User: The target is the bacterial osmotically inducible protein OsmC. Where does this minibinder sit on it?

Target: MREVRVQTAAGKFGQKITIGPHAIAADEEREAGGDDTGPGPHEILLAALGACTSMTVKLYADRKGWPLRAVDVRLSGRSEEGGYRIERSLLFEGELTGDQKTRLIEIAEKCPVARTLKGEITIATRLAGAAAA

Starting binder: DPDFSMKNPANWERLRELIREAVETGDPEARDAALDFVDRMIASLDSDFIAQMIRLLVEDLLDEKDADDIDDLIAYLRQF

A model of the two together, with the target as the first chain:
Amino acid sequence: MREVRVQTAAGKFGQKITIGPHAIAADEEREAGGDDTGPGPHEILLAALGACTSMTVKLYADRKGWPLRAVDVRLSGRSEEGGYRIERSLLFEGELTGDQKTRLIEIAEKCPVARTLKGEITIATRLAGAAAA
Amino acid sequence: DPDFSMKNPANWERLRELIREAVETGDPEARDAALDFVDRMIASLDSDFIAQMIRLLVEDLLDEKDADDIDDLIAYLRQF
């Protein structure tokens, strides 16, 4: 897995995210004091879940030979008492049976990022060393 | 783990045997053995997404108990 590097950029909340050859901006909306140069942190979290959901469903259907042409995943989230609630809505394009659509929803529930988010996560934090020999 | 390399045909033959045994017997311990073996095979993959997708496909076949799909699944997984 490539390293994810995040560096302070311009403005109050602007961020530069680097992952191998890929560059991504993050920020906040102007209403929250940002410059809107990129999506916010929780929006990026939902985007990761959405991408994983779509990739998982499409790969599963393709292996089964099911006529799934495309997946459209729409996500929203909000803080609630005791946690964070994510709503995920999937639209399947293709001539699928009802049983096939039901199975794809079950597979979406098992997508790797969804399993990571629902499981125990350990976050270890340290100060980076300035001079390692 | 080099003993569980995805490039070693013997590991794919062993995984196929474990999956077939689990599907044919319905034994929960046989199912867990097959999943444990694939977990060892994928442990060295660089991509967490690909590794977990391989595991998901094996897990799904085990839960569906689709004995006729085993050889096709193994052939598909070896392309990774």

Model: Its third and fourth helices cover a mostly helical site, with nonpolar Met55, Leu59 and Pro112 alongside Tyr60 and basic Arg63, Lys64, Arg103, Lys110 and Arg115. Three-letter names mean target residues unless marked as the binder's. All structures and binding effects are computed predictions, not measurements.

User: Round one changes binder aspartate 46 to tryptophan, aspartate 60 to serine, glutamate 64 to lysine and aspartate 69 to glutamate. What happens?

Model: The originals contact Met1, Tyr60, Arg63, Lys64 and Arg103. This ranks far worse than the start, which remains the working design. Both salt bridges to Arg103 vanish, and the lysine probably repels it.

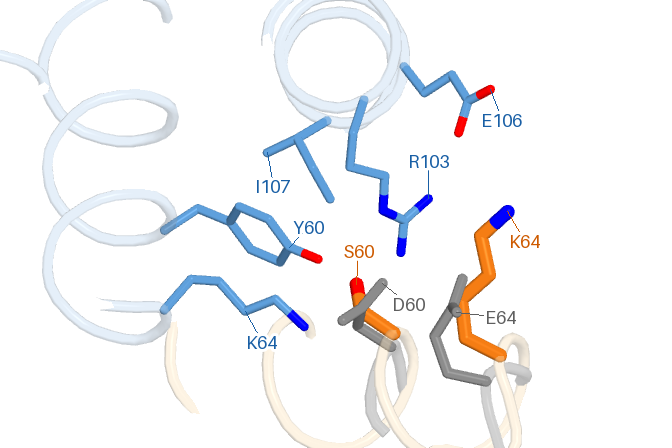
Binder aspartate 60 to serine and glutamate 64 to lysine appear, old gray and new orange, by blue target Tyr60 and Arg103. Only one of the repeated predictions is pictured each time, with dashes for its possible hydrogen bonds; the text goes by what most predictions agree on, which may be fewer bonds.

User: And aspartate 48 to tyrosine with phenylalanine 49 to tryptophan?

Model: The aspartate grazes Met1; the phenylalanine lies against Cys52, Met55 and Pro112. Predicted binding is stronger, making this the working design. Tryptophan trades Cys52 for Leu59, perhaps filling the nonpolar patch better, while tyrosine stays peripheral. Neither substitution is tested alone.

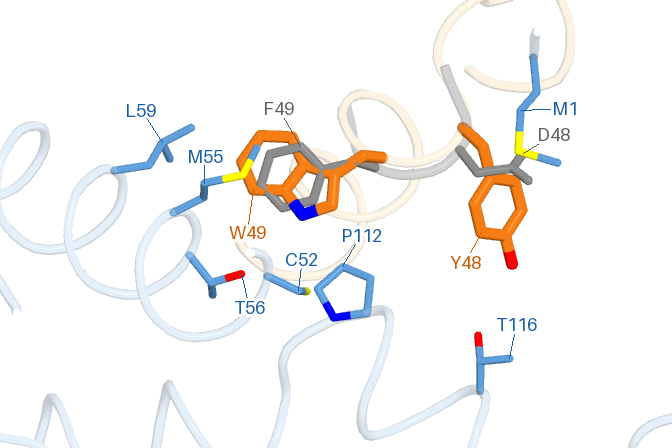
Phenylalanine 49 to tryptophan and aspartate 48 to tyrosine appear with Met55, Leu59 and Pro112.

User: Aspartate 46 to asparagine, glutamine 52 to tyrosine, glutamate 59 to aspartate and tyrosine 76 to glutamate?

Model: These touch Met1, Pro112, Arg115, Leu59 and Arg63. Predicted binding is much weaker. Position 76 gains an Arg63 salt bridge but leaves Leu59, and the shorter acid at 59 misses Arg115; either loss could matter.

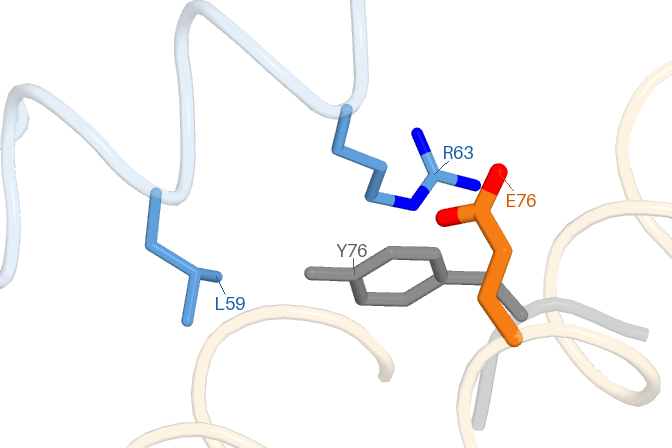
Tyrosine 76 to glutamate is shown beside Leu59 and Arg63.

User: Tyrosine 48 to arginine, leucine 57 to alanine, aspartate 72 to asparagine and leucine 73 to aspartate?

Model: The leucines cover Leu59, Tyr60 and Arg63; the others are marginal. The variant ranks far worse. New salt bridges to Arg63 and Lys64 apparently cannot replace the lost packing.

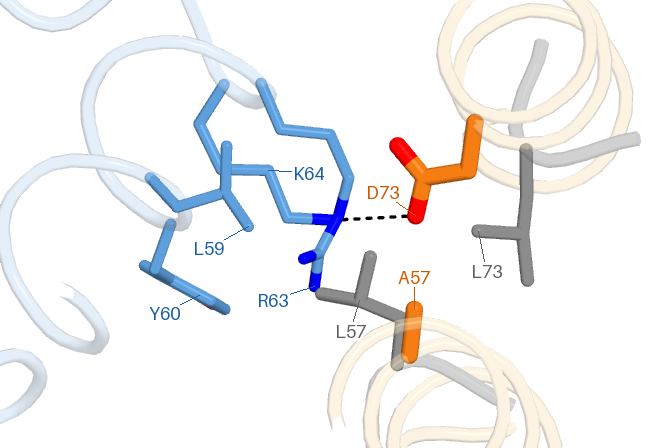
Leucine 73 to aspartate and leucine 57 to alanine appear with Tyr60 and Arg63.

User: What about methionine 53 to leucine and aspartate 69 to alanine?

Model: Methionine spans Thr56, Leu59 and Pro112; aspartate pairs with Arg63 and Lys64. This is expected to reduce affinity sharply. Of those contacts only Leu59 survives, a likely explanation.

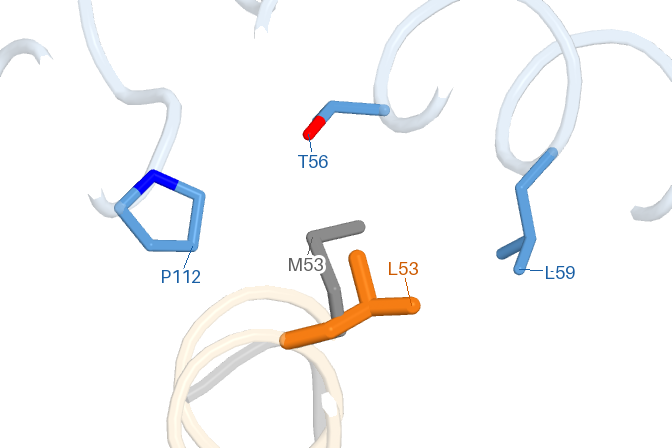
Methionine 53 to leucine is drawn with Thr56, Leu59 and Pro112.

User: Leucine 56 to serine, glutamate 59 to aspartate, aspartate 60 to asparagine and aspartate 69 to tyrosine?

Model: Leucine meets Lys110, and the acids pair with Arg115, Arg103, Arg63 and Lys64. The set is predicted to be very harmful. No reliable placement emerges, so contacts cannot explain why.

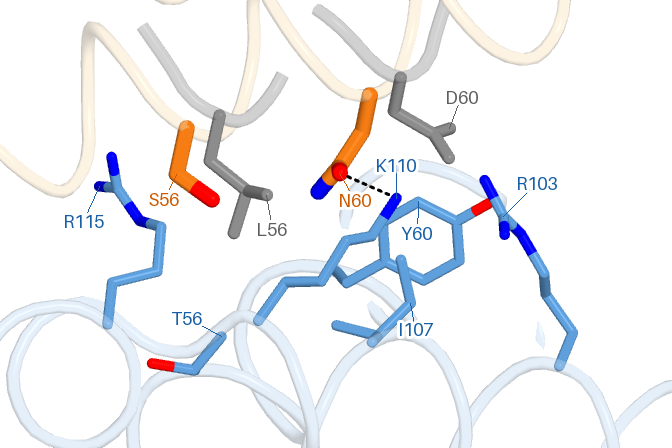
Aspartate 60 to asparagine and leucine 56 to serine appear with Arg103 and Lys110.

User: Tryptophan 49 to phenylalanine, leucine 56 to lysine, aspartate 60 to valine and aspartate 72 to alanine?

Model: The first three engage the nonpolar patch, Lys110, Tyr60 and Arg103; the fourth brushes Arg63. This ranks far worse, with a binding arrangement too uncertain to interpret.

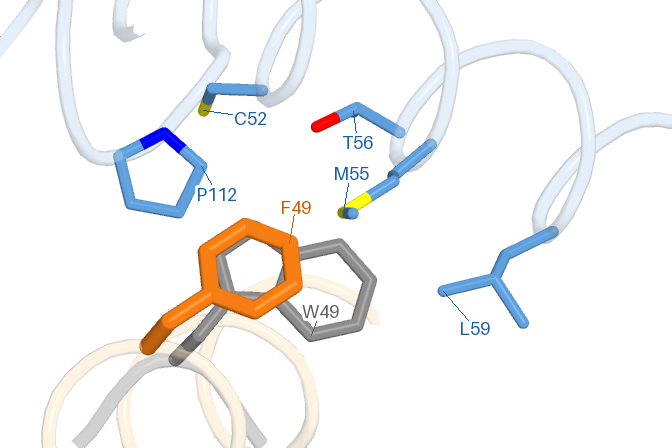
Tryptophan 49 to phenylalanine is shown with Met55 and Pro112.

User: Aspartate 60 to tyrosine and aspartate 69 to glutamate?

Model: Binder Asp60 hydrogen-bonds to Tyr60 and pairs with Arg103; binder Asp69 bridges Arg63 and Lys64. Predicted binding is far weaker. Glutamate keeps both bridges, and the ring adds packing and hydrogen bonds, suggesting the lost charge at 60 matters more.

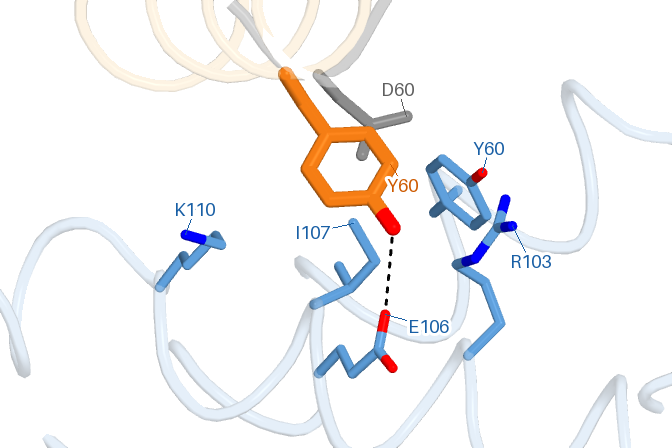
Aspartate 60 to tyrosine appears beside target Tyr60 and Arg103.

User: Leucine 56 to aspartate with aspartate 60 to phenylalanine?

Model: Leucine rests on Lys110, aspartate on Tyr60 and Arg103. The pair is predicted to weaken binding greatly. The ring reaches Ile107, and the new acid takes Arg115 from binder Glu59. Losing the polar bonds at 60 plausibly hurts.

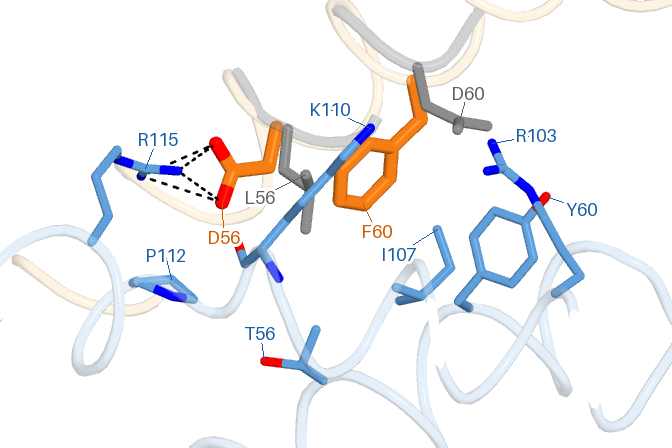
Aspartate 60 to phenylalanine and leucine 56 to aspartate appear with Tyr60 and Arg115.

User: Methionine 53 to glutamine and tyrosine 76 to lysine?

Model: Both touch Leu59, among other neighbors. The result ranks much worse. Glutamine keeps methionine's partners and hydrogen-bonds to Thr56, but positions 49, 57 and 76 leave Leu59, which probably prefers nonpolar company.

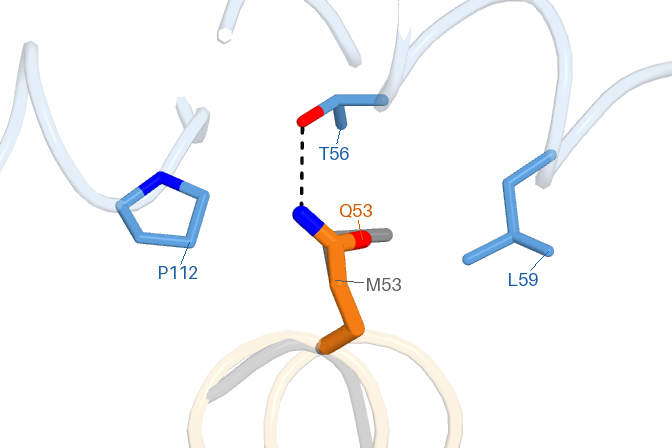
Methionine 53 to glutamine is drawn beside Thr56 and Leu59.

User: Alanine 10 to glutamate, leucine 57 to phenylalanine, leucine 61 to valine and glutamate 64 to glutamine?

Model: Binder Leu57 touches Leu59 and Tyr60, binder Glu64 pairs with Arg103, and the others lack steady partners. This ranks better and becomes the working design. Phenylalanine also reaches Arg63, which now pairs with binder Asp60; glutamine still leans on Arg103, and binder Tyr76 hydrogen-bonds to Asp62. Broader packing may help, though no substitution is isolated.

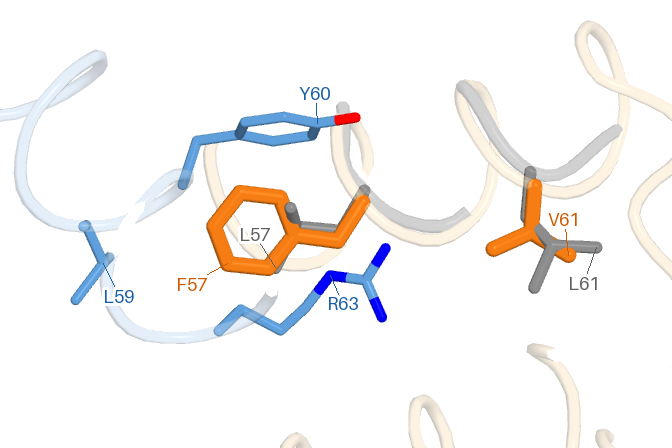
Leucine 57 to phenylalanine and leucine 61 to valine appear with Leu59, Tyr60 and Arg63.

User: Glutamate 59 to glutamine and aspartate 66 to tryptophan?

Model: Glutamate pairs with Arg115; the loop aspartate grazes Lys64. Predicted binding is weaker. Tryptophan settles against Lys64, seemingly not repaying the lost salt bridge.

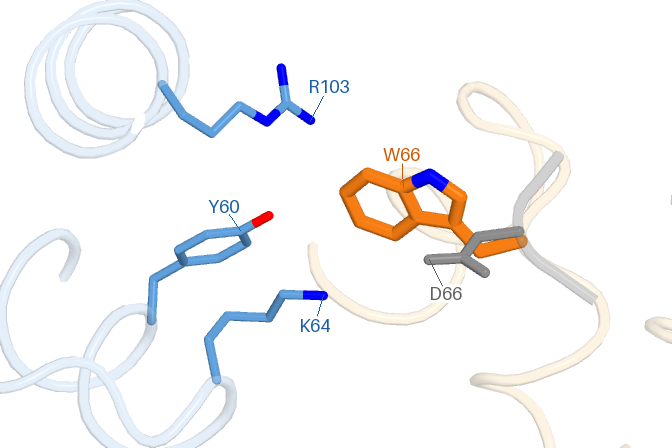
Aspartate 66 to tryptophan is shown near Lys64.

User: Arginine 40 to glutamate and aspartate 72 to glycine?

Model: Neither has a steady target partner. The round is predicted to be harmless, probably because both stay peripheral, with glycine just brushing Arg63. Neither is kept.

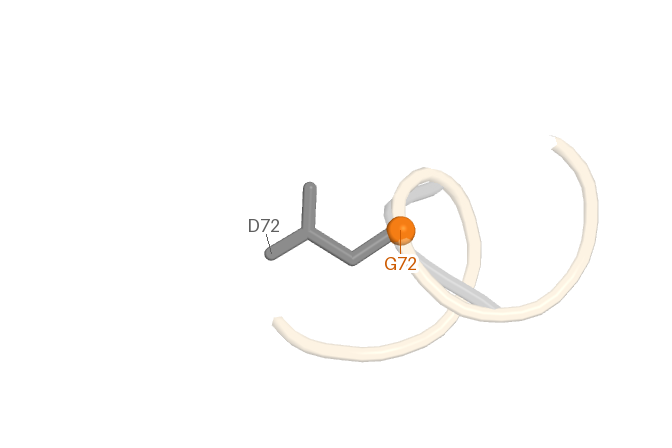
Aspartate 72 to glycine appears with no target residue nearby.

User: Glutamate 59 to arginine, aspartate 60 to threonine, glutamine 64 to methionine and aspartate 69 to arginine?

Model: The acids hold Arg115, Arg103, Arg63 and Lys64; glutamine touches Arg103. This ranks far worse. Methionine adds packing and binder Asp66 gains salt bridges, but three acids are gone and position 59 likely repels Lys110.

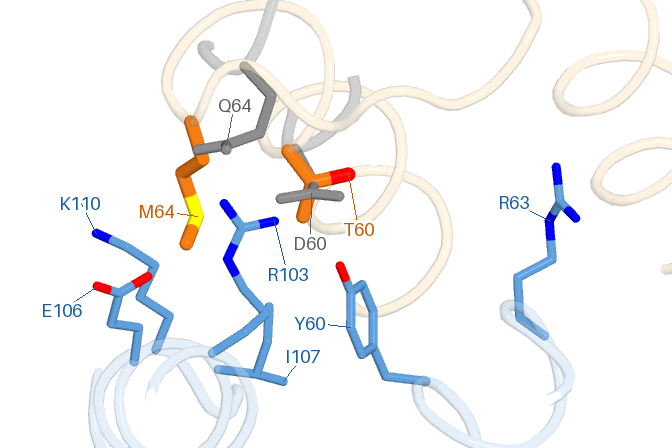
Aspartate 60 to threonine and glutamine 64 to methionine appear with Tyr60 and Arg103.

User: Aspartate 72 to glycine with arginine 78 to alanine?

Model: Both lack lasting target contacts. Predicted binding is about the same, and the working design stands. Glycine merely skims Arg63, so the interface presumably changes little.

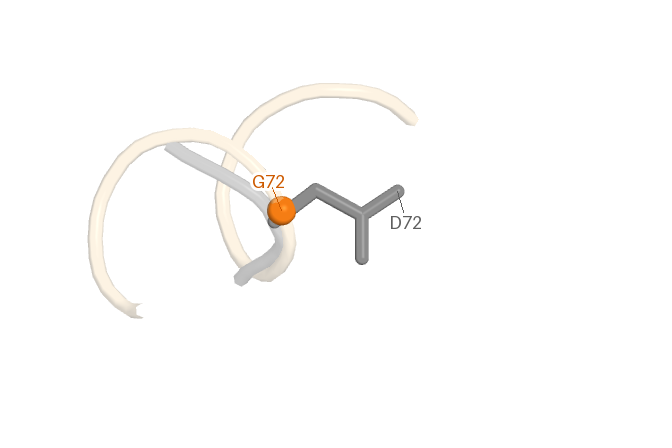
Aspartate 72 to glycine is drawn without target neighbors.

User: Tyrosine 48 to leucine, methionine 53 to tyrosine, glutamate 59 to lysine and aspartate 60 to glutamate?

Model: Their partners include Met1 (faintly), Leu59, Arg115 and Tyr60, respectively. This is expected to reduce affinity greatly. Lysine loses Arg115, and the longer acid keeps Arg103 but abandons Tyr60 and Arg63, so length may matter alongside charge.

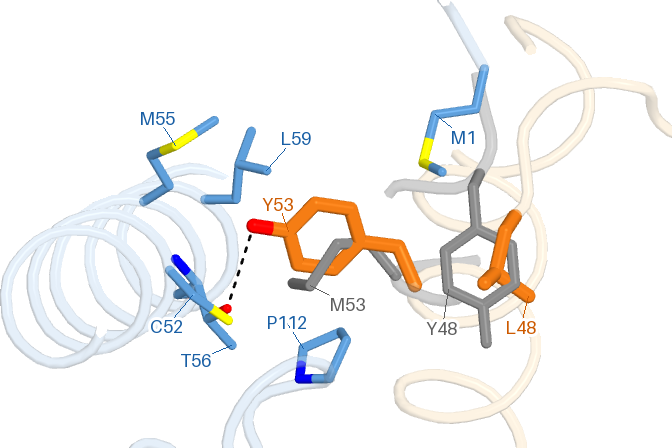
Methionine 53 to tyrosine and tyrosine 48 to leucine appear with Met1, Thr56 and Leu59.

User: Glutamine 52 to threonine and aspartate 69 to serine?

Model: Glutamine touches Pro112; aspartate bridges Arg63 and Lys64. Predicted binding is much weaker. Threonine retains Pro112, making the missing bridges at 69 the likelier cause.

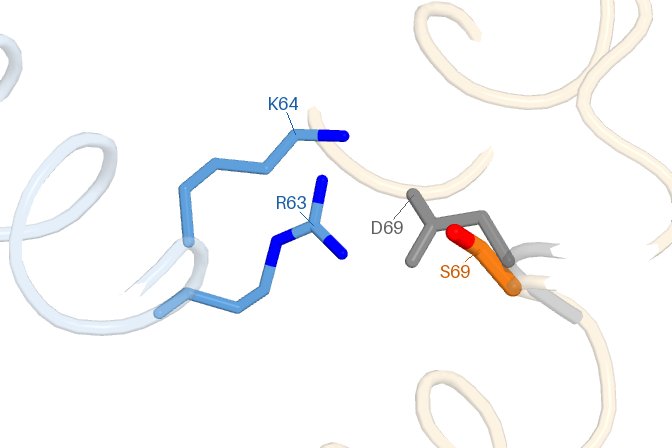
Aspartate 69 to serine is shown with Arg63 and Lys64.

User: Tryptophan 49 to histidine and leucine 56 to tryptophan?

Model: These cover the nonpolar patch and Lys110. The pair is predicted to be very harmful. The binder cannot be placed reliably, leaving the cause open.

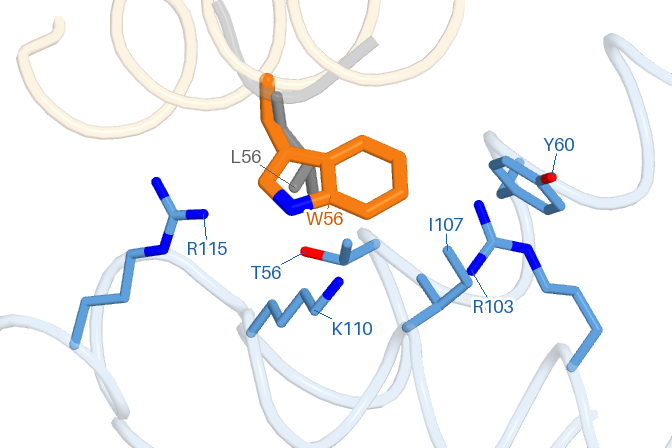
Leucine 56 to tryptophan appears with Ile107 and Lys110.

User: Tryptophan 49 to alanine and leucine 73 to tyrosine?

Model: Tryptophan covers Met55, Leu59 and Pro112; leucine meets Arg63. This ranks far worse. Removing the large ring may cost packing, but no trustworthy arrangement confirms that.

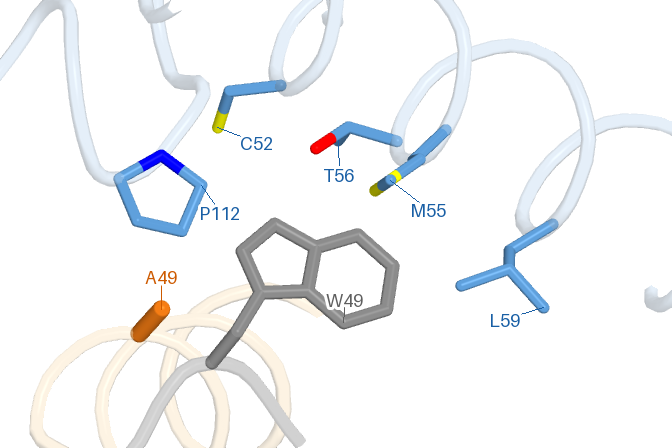
Tryptophan 49 to alanine is drawn with Met55, Leu59 and Pro112.

User: Which design is best overall?

Model: The working design from round eleven, which includes round two's substitutions and ranks better than the start: DPDFSMKNPENWERLRELIREAVETGDPEARDAALDFVDRMIASLDSYWIAQMIRLFVEDVLDQKDADDIDDLIAYLRQF

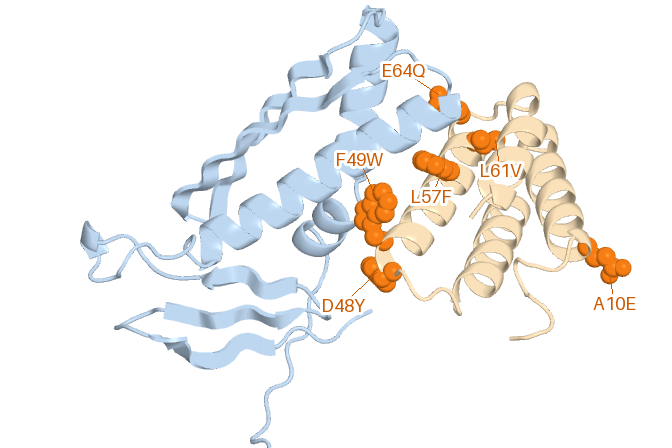
The final complex shows the target pale blue, the binder pale orange and substituted side chains as orange spheres.

User: What does this target want from a binder?

Model: The predictions favor nonpolar packing flanked by acids, though substitutions always come in groups, so individual roles are inferred. Binder Trp49, Met53 and Phe57 supply large nonpolar side chains around target Leu59. Binder Leu56 covers target Lys110, while binder Leu73 and Tyr76 lie against target Arg63.

They also favor aspartate at binder position 60 for Tyr60, Arg63 and Arg103, glutamate at 59 for Arg115, and aspartate at 69 for Arg63 and Lys64. Avoid neutralizing, reversing or resizing those acids, or making the packing residues small or polar, even when new contacts appear.